Client: What is the target, and where does the binder sit?

Consultant: It is an acyl carrier protein from Kitasatospora. The site is a mostly helical surface, formed largely by the later part of its sequence.

Client: Here is the target: MSDRTAVATAPQTTEQIRGWLLDRVAHYLGRPSADLAGHLPLSGYGRESVYTFALCADIERVLRVPVHPTVIWNIDTVDGLAAYLGFRSARR

And the starting minibinder, 68 residues long: MKKTMSEEDRELQRRFRRARARFLEALREYREAGASGSPEVREKFERALEEFVEAFDEFEPVMVRLLA

Consultant: Two binder helices face the site. All structures and binding outcomes here are computed predictions, untested by experiment.

Client: The first trial is F45W. Binder F45, in helix 2, rests on target A83. What is your verdict?

Consultant: Unfavourable; predicted binding drops sharply, and no reliable pose emerges. Tryptophan is probably too bulky here.

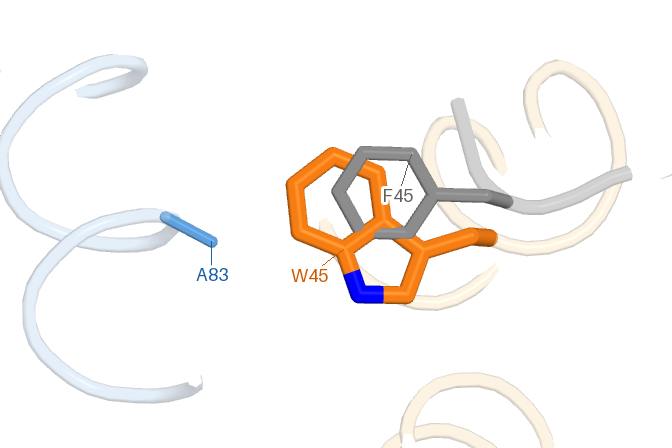
F45W beside target A83, with the old side chain gray, the new one orange and target residues blue. The close-ups each come from a single predicted structure, whose polar contacts are dashed; the text follows the consensus of the predictions, so the two can differ.

Client: Binder F16 touches target N74, and binder F56 touches target T70, V71 and Y84. Is F16M+F56L positive, negative or null for affinity?

Consultant: Strongly negative in the prediction, with no convincing pose. Removing both rings may cost too much packing, though their effects cannot be separated here.

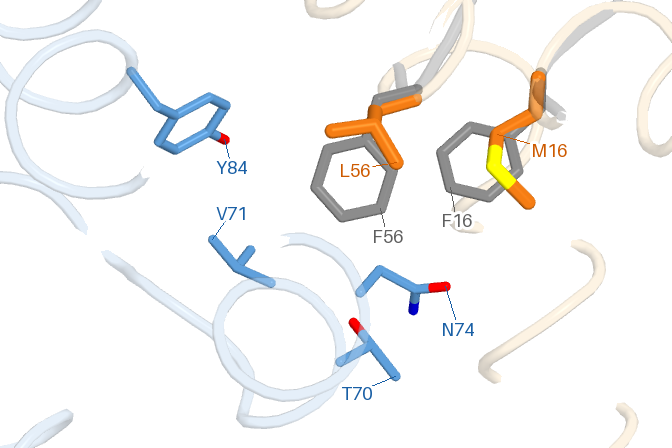
F16M+F56L laid onto the earlier design's pose, with target T70, V71, N74 and Y84.

Client: Binder E60, in helix 2, hydrogen-bonds to target T70. If built, would E60Q beat the starting design?

Consultant: Most likely, yes; predicted binding improves, making it the current lead. Glutamine keeps that hydrogen bond, and a neutral amide may be easier to bury than a charged carboxylate.

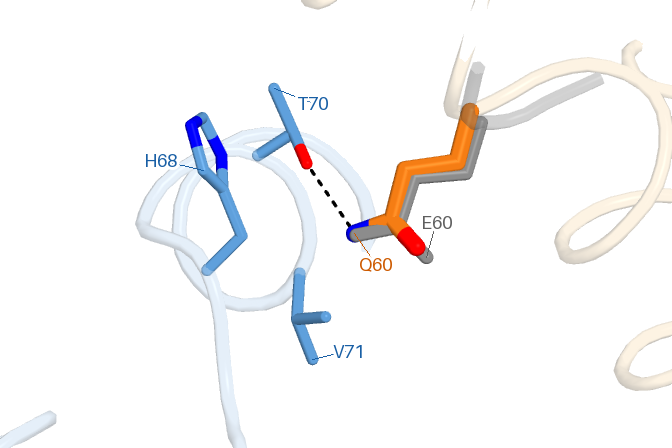
E60Q with target H68, T70 and V71.

Client: Binder V64, a turn further along, contacts target H68. What is the expected outcome of V64I?

Consultant: Much improved binding is expected, so it joins E60Q in the current lead. Isoleucine still meets H68, and its extra carbon probably fills the space better. Binder F56 also trades target T70 for N74.

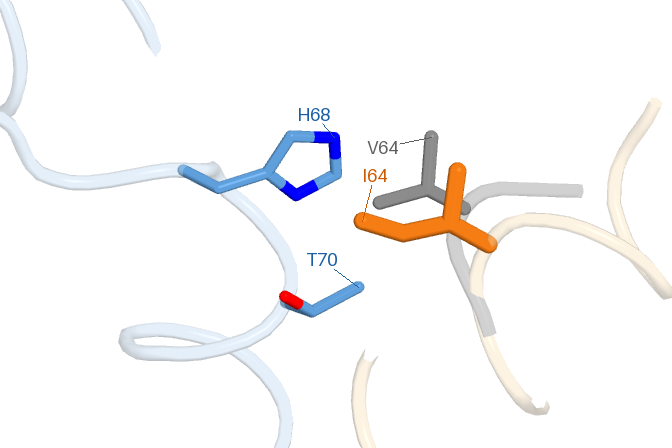
V64I with target H68 and T70.

Client: Binder R31, in helix 1, forms a salt bridge with target E15 and lies against R18 and D79. Binder L67 touches target W73. Your verdict on R31Q+L67I?

Consultant: Unfavourable; modelled binding falls a long way. Binder I67 keeps W73, while Q31 hydrogen-bonds to target D79 but loses the salt bridge. That loss may outweigh relief from R18's like charge, although two mutations are involved.

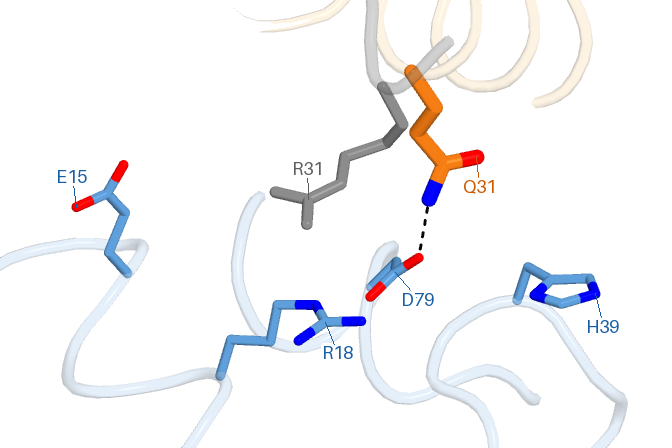
R31Q with target E15, R18, H39 and D79.

Client: Binder L27, in helix 1, leans on target D79. How do you rate L27Y?

Consultant: Very negative for predicted affinity. The binder has no dependable placement, perhaps because the large ring cannot fit where leucine does.

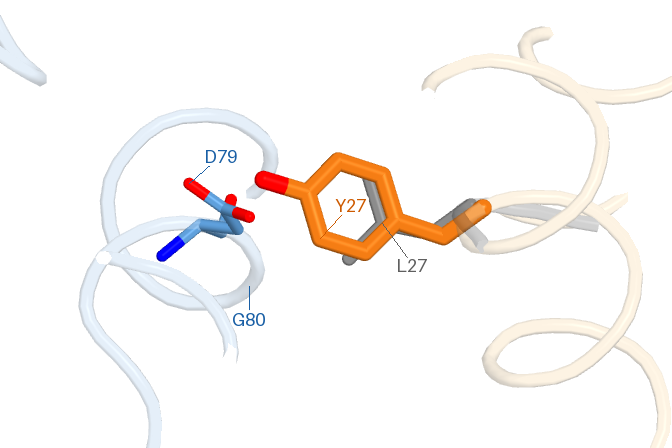
L27Y laid onto the earlier design's pose, with target D79 and G80.

Client: Binder L67 meets target W73 from the end of helix 2. Would L67Y beat the current lead?

Consultant: Probably not; it is predicted to fall far short. Tyrosine makes no lasting target contact, suggesting that a smaller aliphatic side chain fits better against W73.

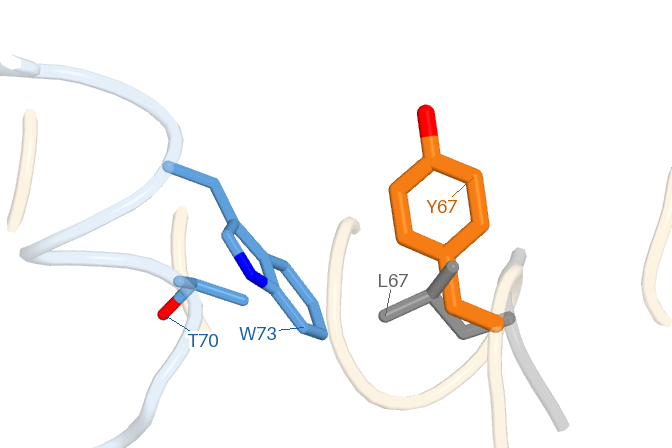
L67Y with target T70 and W73.

Client: Binder F23, in helix 1, covers target G80 and A83. What do you expect from F23D?

Consultant: Greatly diminished predicted binding, with no trustworthy pose. Those small residues probably leave a shallow patch that suits a ring and cannot compensate a buried charge.

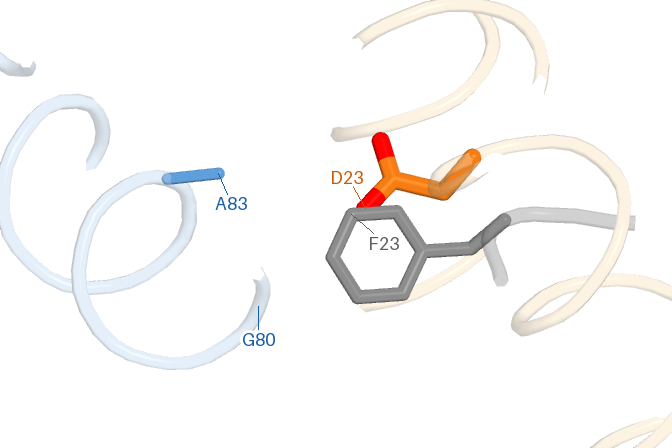
F23D with target G80 and A83.

Client: Binder A35, in the loop, has no stable target contact, while F56 now touches target V71 and N74. Your verdict on A35K+F56M?

Consultant: Neutral; computed binding is about flat, so neither is kept. Binder K35 stays free, and M56 holds V71 without N74. Flexible methionine may substitute adequately for the ring.

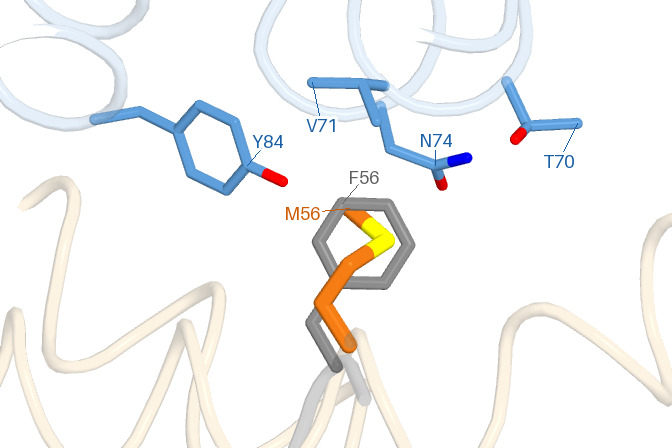
F56M with target T70, V71, N74 and Y84.

Client: How do you rate F56L alone, replacing that same ring against target V71 and N74?

Consultant: Strongly negative, by prediction. Leucine contacts target Y84 instead, so its shorter, branched shape may miss V71, which phenylalanine and methionine both reach. This could also contribute to the F16M+F56L result.

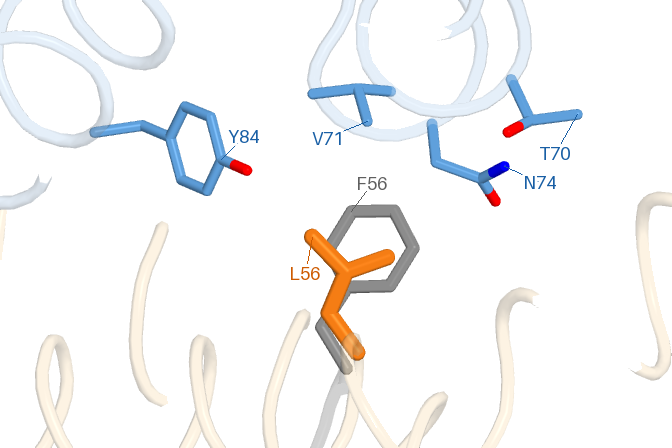
F56L with target T70, V71, N74 and Y84.

Client: Binder L49, in helix 2, sits against target A83 and F87. Would L49I outdo the current lead?

Consultant: Probably not; modelled binding is weaker. Isoleucine keeps both partners, so the contacts do not explain it. Branching nearer the backbone might suit this helical position less well.

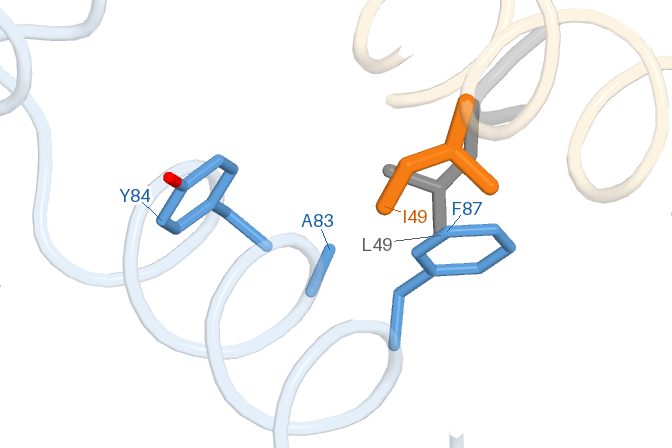
L49I with target A83, Y84 and F87.

Client: Binder F45 rests on target A83, while E54, on the same binder helix, has no persistent target contact. What is expected of F45H+E54D?

Consultant: Improved predicted binding, and both enter the current lead. Binder H45 only grazes A83, D54 stays out of contact, and M63 gains target N74. These changes offer no clear explanation, and neither mutation can take the credit alone.

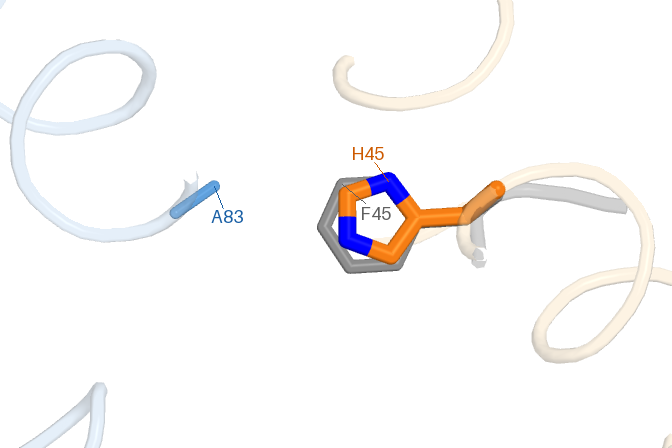
F45H with target A83.

Client: Binder R10, in helix 1, makes no regular target contact; binder V53 touches target Y84 and F87. Your verdict on R10K+V53A?

Consultant: Neutral; predicted binding hardly moves, and the current lead stands. Binder K10 remains free and A53 keeps only F87. Binder F52 picks up Y84, which may compensate.

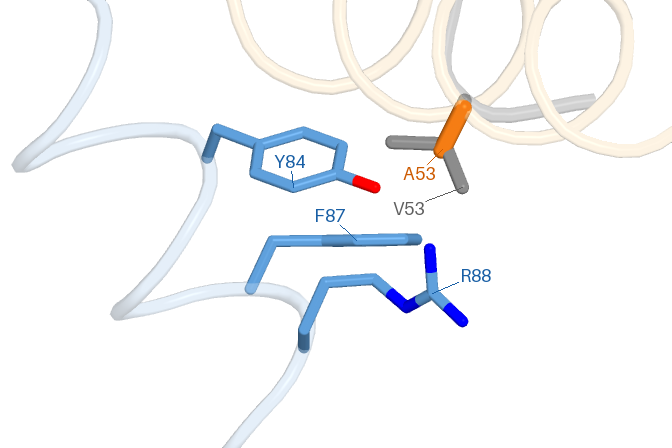
V53A with target Y84, F87 and R88.

Client: Binder L67 still lies against target W73. How do you rate L67I by itself?

Consultant: Null for predicted affinity, so it is not adopted. Isoleucine keeps W73, apparently serving as well as leucine. That points to R31Q as the likely problem in R31Q+L67I, though the current lead has since changed.

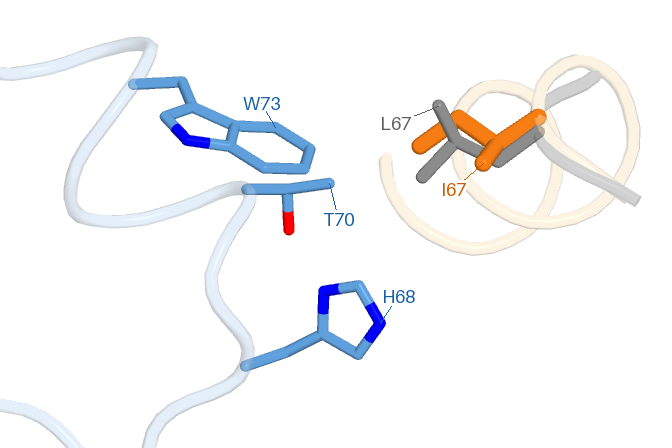
L67I with target H68, T70 and W73.

Client: Binder R31 pairs with target E15 beside R18, and binder L49 contacts target A83 and F87. Would R31Y+L49F beat the current lead?

Consultant: Probably not; it falls far behind in the prediction and lacks a reliable pose. Losing the salt bridge, crowding the interface with rings, or both could be responsible.

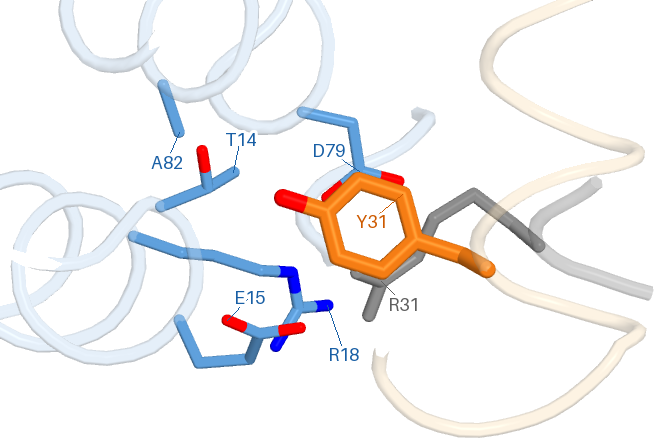
R31Y with target T14, E15, R18, D79 and A82.

Client: Binder F56 touches target V71 and N74, and binder Q60 hydrogen-bonds to target T70. What should I expect from F56N+Q60P?

Consultant: Much weaker modelled binding. Binder N56 hydrogen-bonds to target Y84, but P60 makes no consistent contact. Binder M63 loses target T70 and N74, and binder L67 loses target W73. Proline plausibly disrupts the end of the helix, while asparagine removes hydrophobic packing.

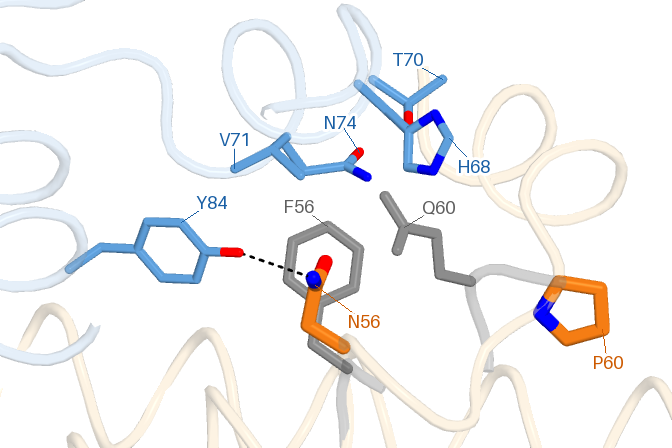
F56N+Q60P with target H68, T70, V71, N74 and Y84.

Client: Binder L27 contacts target D79. What verdict does L27M get?

Consultant: Unfavourable; predicted binding goes down. Methionine reaches target G80 as well as D79, but binder R31 leaves target E15 and R18 for H39. The lost salt bridge may cost more than the added packing returns.

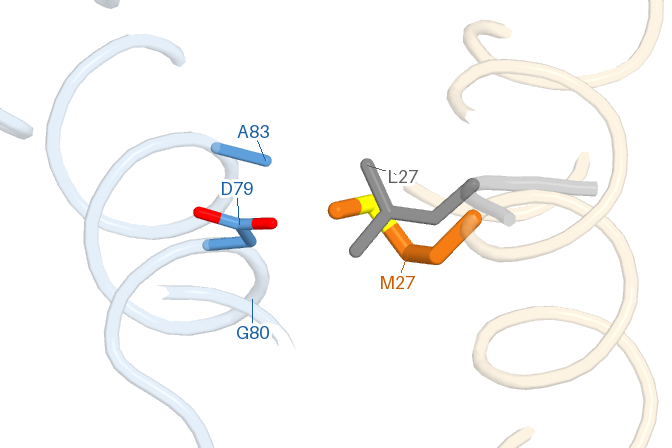
L27M with target D79, G80 and A83.

Client: Which design comes out best overall?

Consultant: The one carrying F45H+E54D+E60Q+V64I. Its interface is confidently modelled, and its predicted binding is far better than the starting design's.

Its sequence is: MKKTMSEEDRELQRRFRRARARFLEALREYREAGASGSPEVREKHERALEEFVDAFDEFQPVMIRLLA

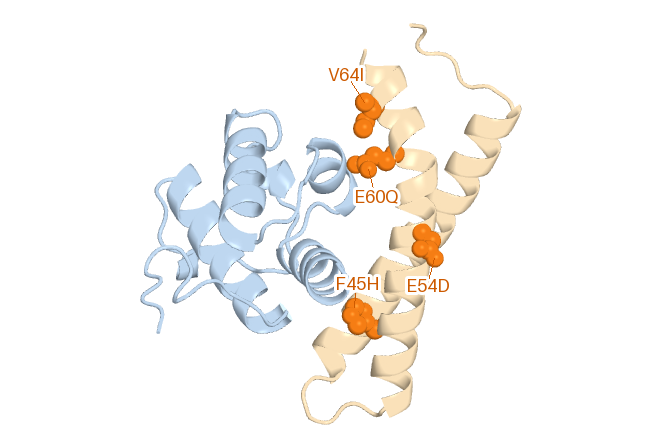
The whole final complex, with the target pale blue, the binder pale orange and side chains that differ from the start as orange spheres.

Client: So what does this target want from a binder?

Consultant: The predictions favor a closely fitted hydrophobic face with salt bridges at its edges. From helix 1, that means the F23 ring over target G80 and A83, leucine at 27 against target D79, and positively charged R31 reaching target E15. Binder F16 and R20 meet target N74.

From helix 2, they favor leucine at 49 against target A83 and F87, phenylalanine or perhaps methionine at 56 on target V71, and neutral Q60 hydrogen-bonding to target T70. Isoleucine at 64, against target H68, gives the largest predicted gain, and leucine or isoleucine at 67 suits target W73. Binder F52 on target I75 and binder D57 paired with target R88 also line the interface, though no trial tests them. Binder H45 and D54 are supported only as a pair.

The predictions argue against larger rings at binder positions 27, 45 and 67, aspartate at 23, leucine at 56 and, less directly, proline within helix 2 or losing the salt bridge to target E15. Even a swap between leucine and isoleucine can matter, so shape deserves as much attention as hydrophobicity.